A minibinder for a Suppressor of fused-like domain

The starting design is an 87-residue helical minibinder that lays its first two helices against a Suppressor of fused-like domain-containing protein from a Candidatus Helarchaeota archaeon. All structures here are computed, and every effect comes from comparing predicted interfaces, with nothing measured.

Target sequence: MGPLNGIILSIVDEKGPHPQFWYPNFASFAEIYNSAVKSFSIMIGEKTYREKSPRELTCFGILPFPDVKSIGFIHFFGTEDIRTPKKMEGDLPSTITLLFPESYRDEVCKKSPKLHQFLERESKDLWSSLQNDNSSSDILSEFYHKIEKYFDNL

Starting binder: NKFLSKERVLEIFAPWARNPLEFVKEKLEKQGVDSDDDIKETFLEIQDSVIKMFILFIKYYGLIENGVTFEELKEVYLKEIEEVLKE

In silico complex, binder last:
Amino acid sequence: MGPLNGIILSIVDEKGPHPQFWYPNFASFAEIYNSAVKSFSIMIGEKTYREKSPRELTCFGILPFPDVKSIGFIHFFGTEDIRTPKKMEGDLPSTITLLFPESYRDEVCKKSPKLHQFLERESKDLWSSLQNDNSSSDILSEFYHKIEKYFDNL
Amino acid sequence: NKFLSKERVLEIFAPWARNPLEFVKEKLEKQGVDSDDDIKETFLEIQDSVIKMFILFIKYYGLIENGVTFEELKEVYLKEIEEVLKE
């Protein structure tokens, strides 16, 4: 049994914030949607950084997701301005949310700098692969297990 | 900070809410869900997230409005559900 309950990859475009990929199918669509929207709340808390240098925002946060019985590590990247999401070009505001059992809170907090560094390296290539490949479930499954292995070996 | 009237905030919310509703409907239909009742149930299950994100969006952009309540935004949301399901 691995440490993850699930992962959700979310984006902001003309439809607003929404989940685009998730693995496994661990909850109802509404629960996944609500978790994706909640994940973007960490960028609202970064308003102070926006005043200084809003061009590229990469950050992380840790939030409870009680509806899916999880503590979430949220990796945010992409453009900083969500007022008018860009058309289909460039980096759109995006998140990768790693959902762990609630009992993992302290371990997730301790490992969070390394998780952030790992996702910084992996996120754009992963997202690009998913956009260009109709076999998204295999790519997601592989990434899910890669995260579990990485987290266990920290 | 800017202050918008209650009426103006509700006018902004209506089209803002339409986009996530249309997205969710499209996703559910592609998954084989084509019952209006089932789609509406999902719309109601995400209601709080859609409204709360709008409130955060307004605060994030400095468009603060006094006096708009969650219940007033909910009434607009329910109206937009009806419009999306008519299509």

On the binder's first helix, N19 hydrogen-bonds to the backbone of target E14, F23 rests against target K15, H18 and Y33, and V24, K27 and L28 surround target F29. On the second, E45, I46, S49, M53 and L56 run along a target helix from A30 to I44, and Y60 meets target R50. Each mutant is compared with the baseline, the best design so far, and every edit is to the binder.

The short version for F23Y: no predicted change in binding. The ring still lies against target K15, H18 and Y33, and its new hydroxyl hydrogen-bonds to H18 and the backbone of P19. These bonds may only repay the cost of taking the hydroxyl out of water. The edit is not kept.

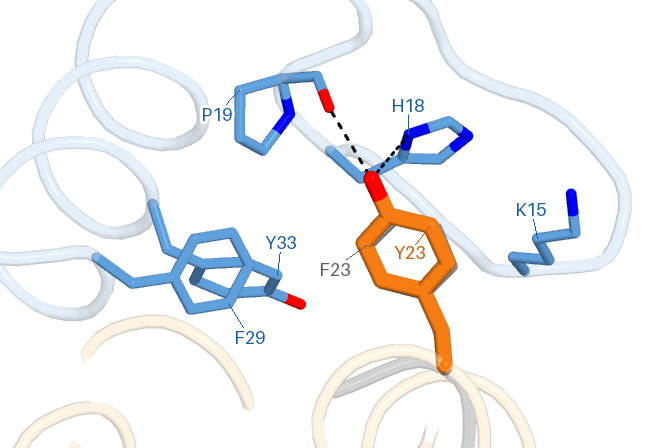
F23Y near target H18, P19 and Y33, with the old side chain gray, the new one orange and target residues blue. Only one of the repeated predictions is pictured each time, with dashes for its possible hydrogen bonds; the discussion ignores those that don't recur across predictions.

The S49A, Y60L mutant is predicted to leave the binder far less able to bind. It has no reliable modelled position on the target. Alanine cannot make the hydrogen bond from S49 to target N34, and leucine removes the ring that lay against target R50, though the two effects cannot be separated.

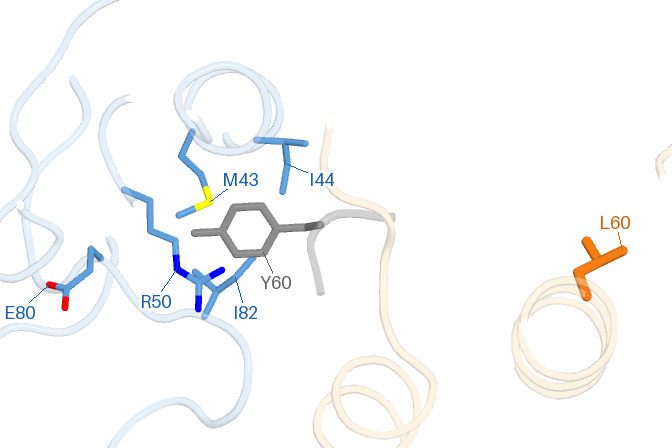
Y60L laid onto the earlier design's pose, near target I44 and R50.

With L28A and I46M, predicted engagement of the target wanes sharply, and the binder's placement becomes uncertain. Both edits touch one hydrophobic patch. Alanine shortens the side chain that reached target F29, while flexible methionine replaces a branched isoleucine fitted against target A30 and Y33. Either could loosen the fit.

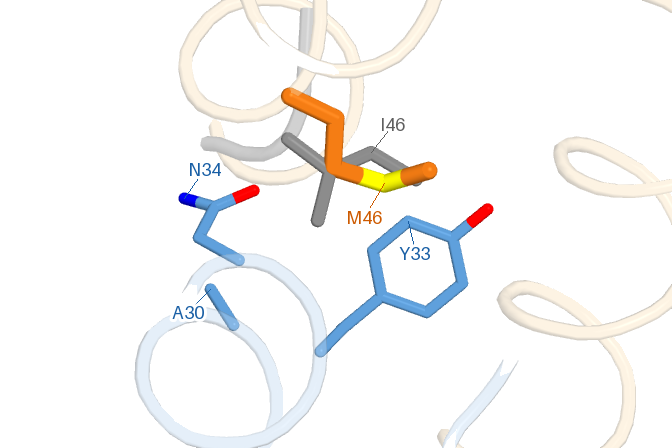
I46M beside target A30, Y33 and N34.

The short version for V24F with S49N: much worse predicted binding. No dependable complex emerges. Binder V24 sat against target F29 and Y33, and binder S49 against target N34 and V37. Both replacements are larger, so crowding is a plausible cause.

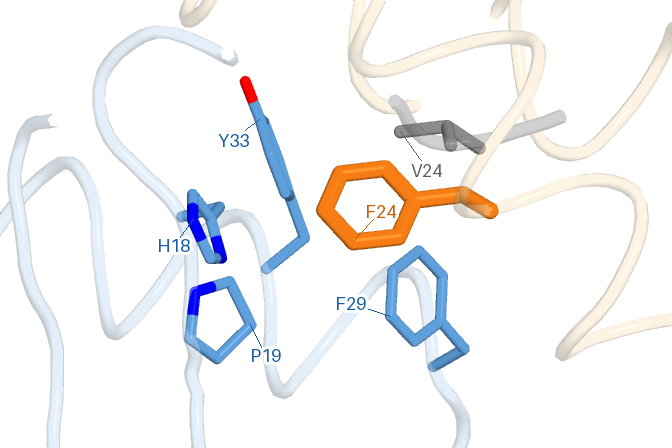
V24F near target F29 and Y33.

The P20W, V24M mutant is expected to be far less able to bind, and it too lacks a settled pose. Binder P20 only grazed target K15 and Y33. A tryptophan there, together with a longer side chain at 24, may be more than the space around Y33 can hold.

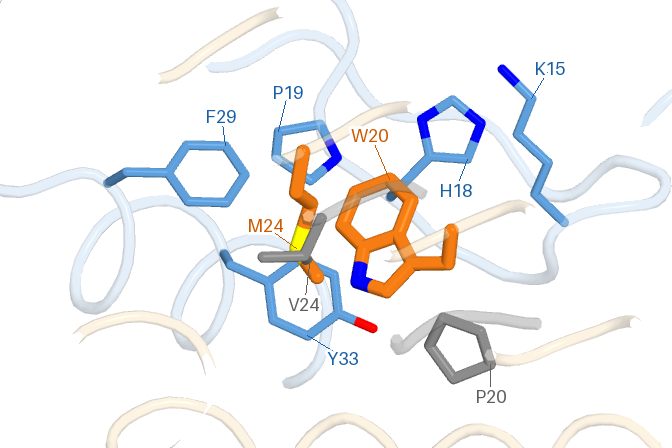
P20W and V24M near target K15, F29 and Y33.

For K27F with S49I, modelled engagement falls steeply, leaving no trustworthy contacts to inspect. Phenylalanine puts a rigid ring where a flexible lysine lay on target F29, and isoleucine adds bulk while removing the hydrogen bond to target N34. More hydrophobic surface does not guarantee a better fit.

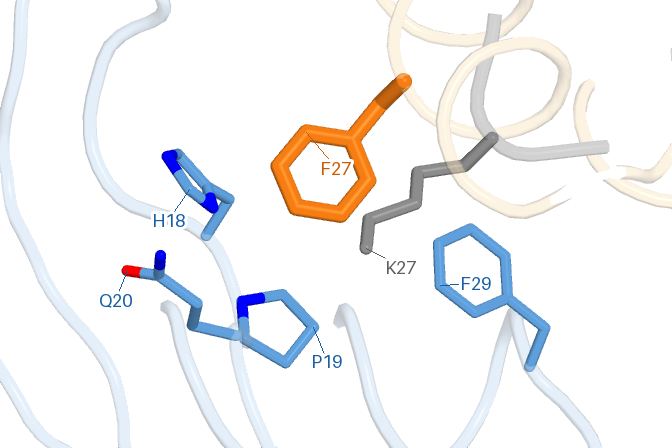
K27F laid onto the earlier design's pose, near target Q20 and F29.

The short version for F23Q with I46N: binding is predicted to be much weaker. The binder's position is again unresolved. Both original side chains lay against target Y33, and polar amides are probably poor substitutes for that nonpolar cover.

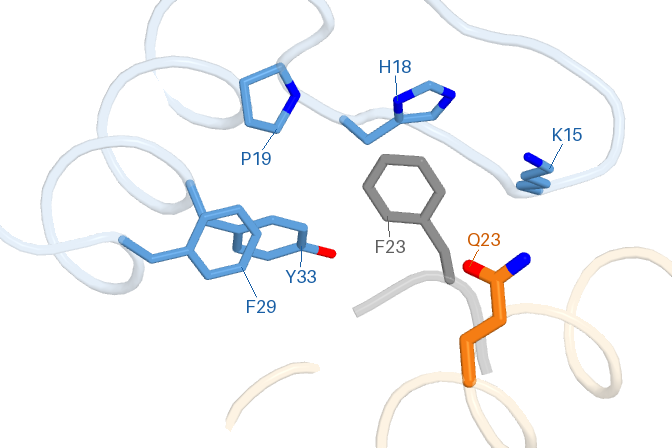
F23Q near target K15, H18 and Y33.

The S49T, Y60W mutant is expected to be less able to bind, a plain loss though smaller than the preceding ones. Threonine retains a hydroxyl that might reach target N34, and tryptophan retains a ring for target R50, but both are bulkier. With no convincing pose, the cause stays open and the starting design remains the baseline.

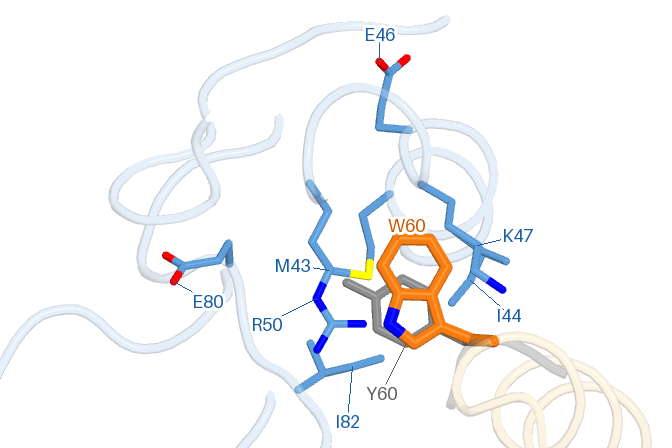
Y60W laid onto the earlier design's pose, near target I44, R50 and I82.

With K59Q, predicted engagement intensifies. This second-helix lysine had no consistent target contact, whereas the glutamine mutant makes a backbone hydrogen bond with target R50. Removing a positive charge near an arginine may help this end of the helix settle. This mutant becomes the baseline.

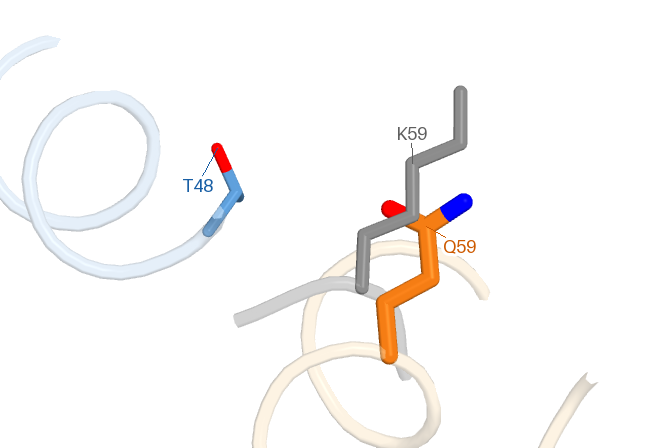
K59Q near target T48.

The short version for F23Y with M53W: much better predicted binding. Binder Y23 again hydrogen-bonds to target H18 and the P19 backbone. In the baseline M53 rests only on target P17, while W53 reaches P17, V37, F40 and I82, suggesting that its broad ring fills a hydrophobic hollow. Since F23Y alone was neutral earlier, tryptophan is the likelier source of the gain, but it is never tested alone. Both edits carry forward.

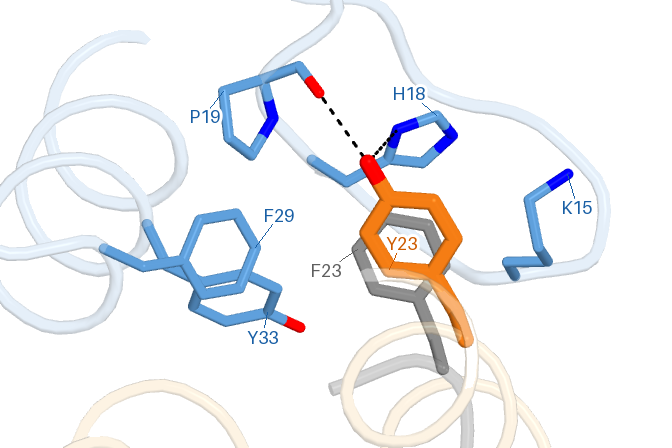
F23Y near target H18, P19 and Y33.

The W16M, P20S mutant is predicted to leave the binder better able to bind. On the first helix, W16 had no stable target contact, but M16 lies against target K15 and G16. Serine turns proline's glancing touch into a hydrogen bond with target Y33, and binder N19 now nestles against target E14. These gains apparently outweigh losing the bond from binder Y23 to target H18 and the contact of binder W53 with target F40. The pair joins the baseline.

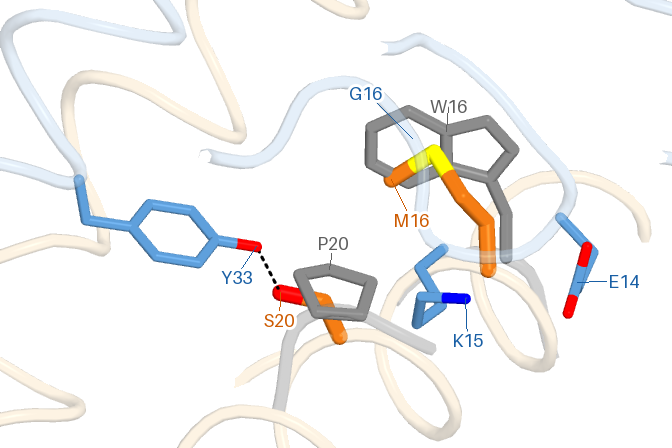
W16M and P20S near target E14, K15, G16 and Y33, with the old binder laid onto the new pose.

With V24I, predicted engagement persists unchanged. Isoleucine touches target F29 and Y33 just as valine did. One extra carbon on a similarly branched side chain seems to fit without adding anything, so valine stays.

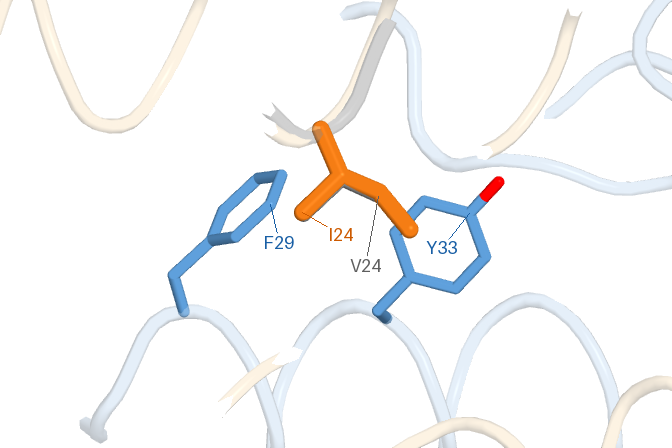
V24I beside target F29 and Y33.

The short version for Q31G with Y60F: no expected change. Glycine gives up only a faint touch on target W22 and F29. Phenylalanine preserves tyrosine's contacts with target I44 and R50, including the backbone hydrogen bond, and adds target Y49. The hydroxyl at binder position 60 looks dispensable, and the baseline stands.

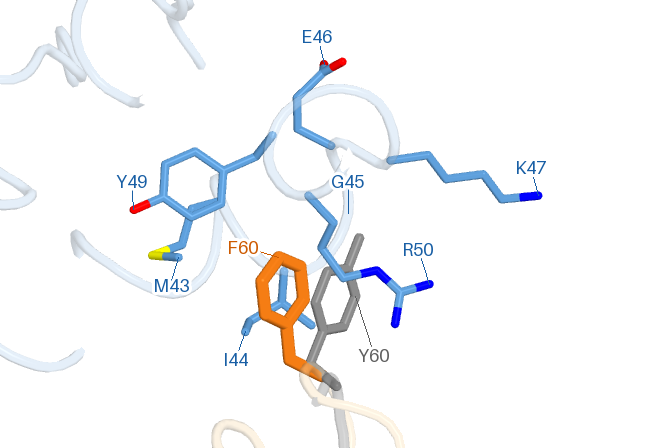
Y60F near target I44, Y49 and R50.

The P15K, Y60A mutant is expected to be just as able to bind, and is not adopted. Binder P15 only brushed target E14, and lysine finds no lasting partner. Alanine stops leaning on target R50 but keeps the backbone bond to it and the contact with target I44. Binder W53 and F57 now reach I44 while binder L56 shifts to target S41, which may compensate for the missing ring.

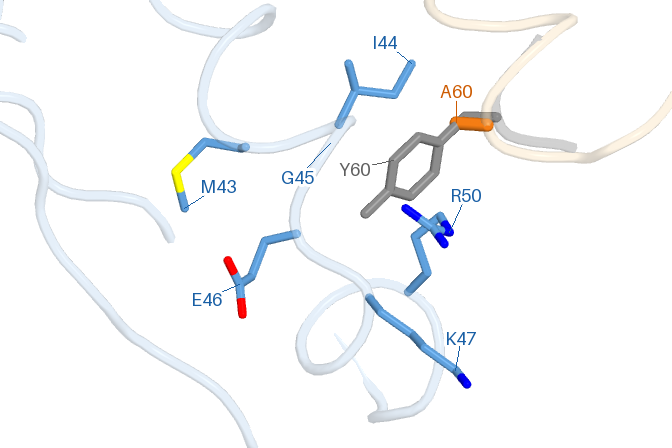
Y60A near target I44 and R50.

For K27Q with T42V, modelled engagement holds level, and neither edit is kept. Glutamine lies on target F29 as lysine did, suggesting that this contact does not need the charge. Valine, like threonine, hardly reaches target F29 and A30.

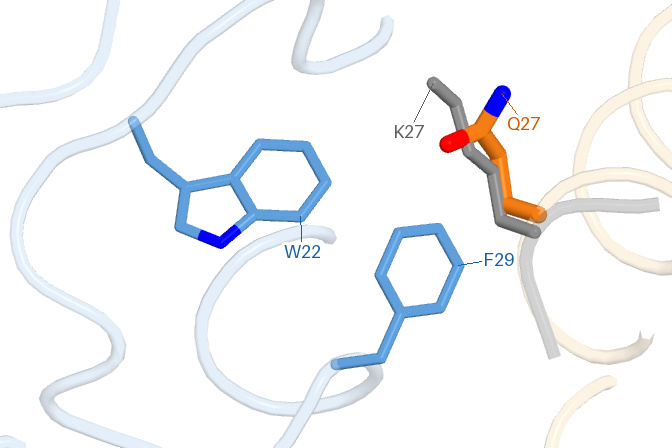
K27Q beside target W22 and F29.

The short version for Y60A with E83K: no predicted change, so the baseline stays. Position 83, on the binder's third helix, has no regular target contact with either charge. Binder A60 again holds target I44 and the backbone bond to R50, while binder W53 gains I44 and binder Y23 loses target Y33. The ring at 60 appears optional here, which points toward position 49 in the earlier paired losses, although those arose on a different baseline.

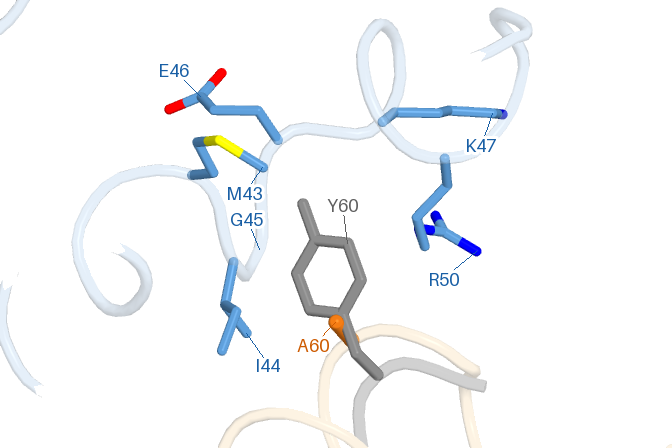
Y60A near target M43, I44 and R50.

The M16L mutant is expected to be about as able to bind. Leucine covers target K15 and G16 as methionine did, so either medium-sized nonpolar side chain seems to serve. Binder Y60 stops resting against target R50 without evident cost. Methionine is retained.

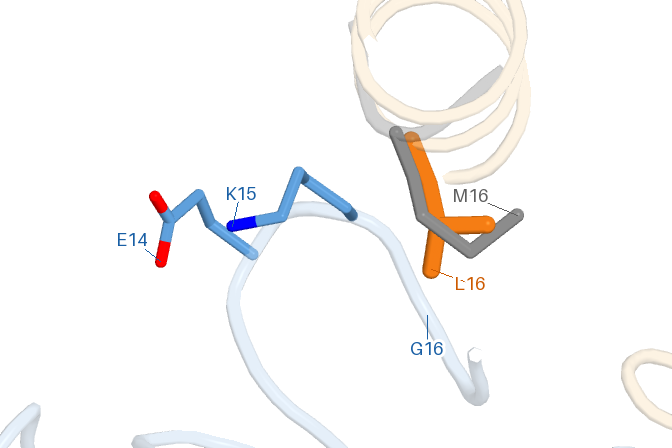
M16L beside target E14, K15 and G16.

With E45R and Y61L, predicted engagement is essentially unchanged. Arginine keeps the contact with target A30 and the backbone bond to target N34, and adds a salt bridge to target E31. Leucine loses tyrosine's hydrogen bond to the backbone of target E80. The two may cancel, or both may matter little, and neither is kept.

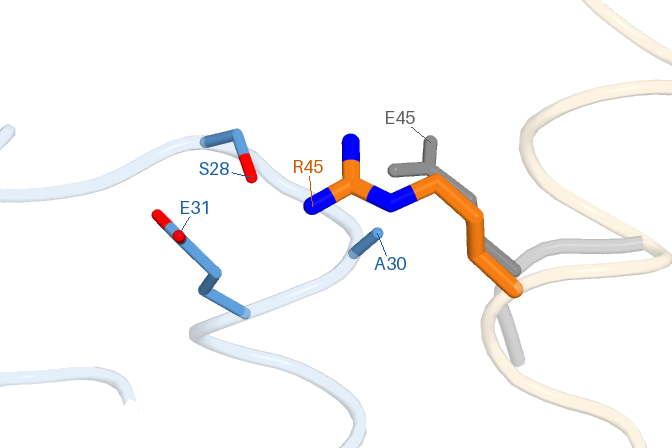
E45R near target S28, A30 and E31.

The best design overall therefore carries W16M, P20S, F23Y, M53W and K59Q, and is predicted to bind far better than the start, with a confidently modelled interface.

Final binder: NKFLSKERVLEIFAPMARNSLEYVKEKLEKQGVDSDDDIKETFLEIQDSVIKWFILFIQYYGLIENGVTFEELKEVYLKEIEEVLKE

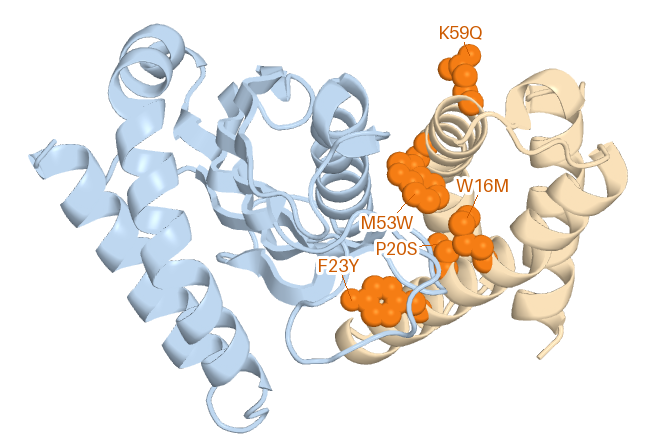
The whole final complex, with the target pale blue, the binder pale orange and side chains that differ from the start as orange spheres.

For this target, the predictions favor close nonpolar cover of target F29, A30 and Y33, supplied by an aromatic ring at binder position 23, valine or isoleucine at 24, leucine at 28 and isoleucine at 46. They favor a large aromatic at binder 53, where the final tryptophan lies against target V12, G16, P17 and V37. Around this core, they favor methionine or leucine at binder 16, serine at 20 to bond with target Y33, serine at 49 to bond with target N34, and glutamine over lysine at 59. Binder position 60 accepts tyrosine, phenylalanine or alanine in the improved design, and 27 accepts lysine or glutamine.

The predictions argue against large side chains at binder 20 and 24, polar amides at 23 and 46, and replacing S49, since every mutant that changes it fares worse. Those warnings all come from paired edits, so they mark risky positions without assigning individual blame.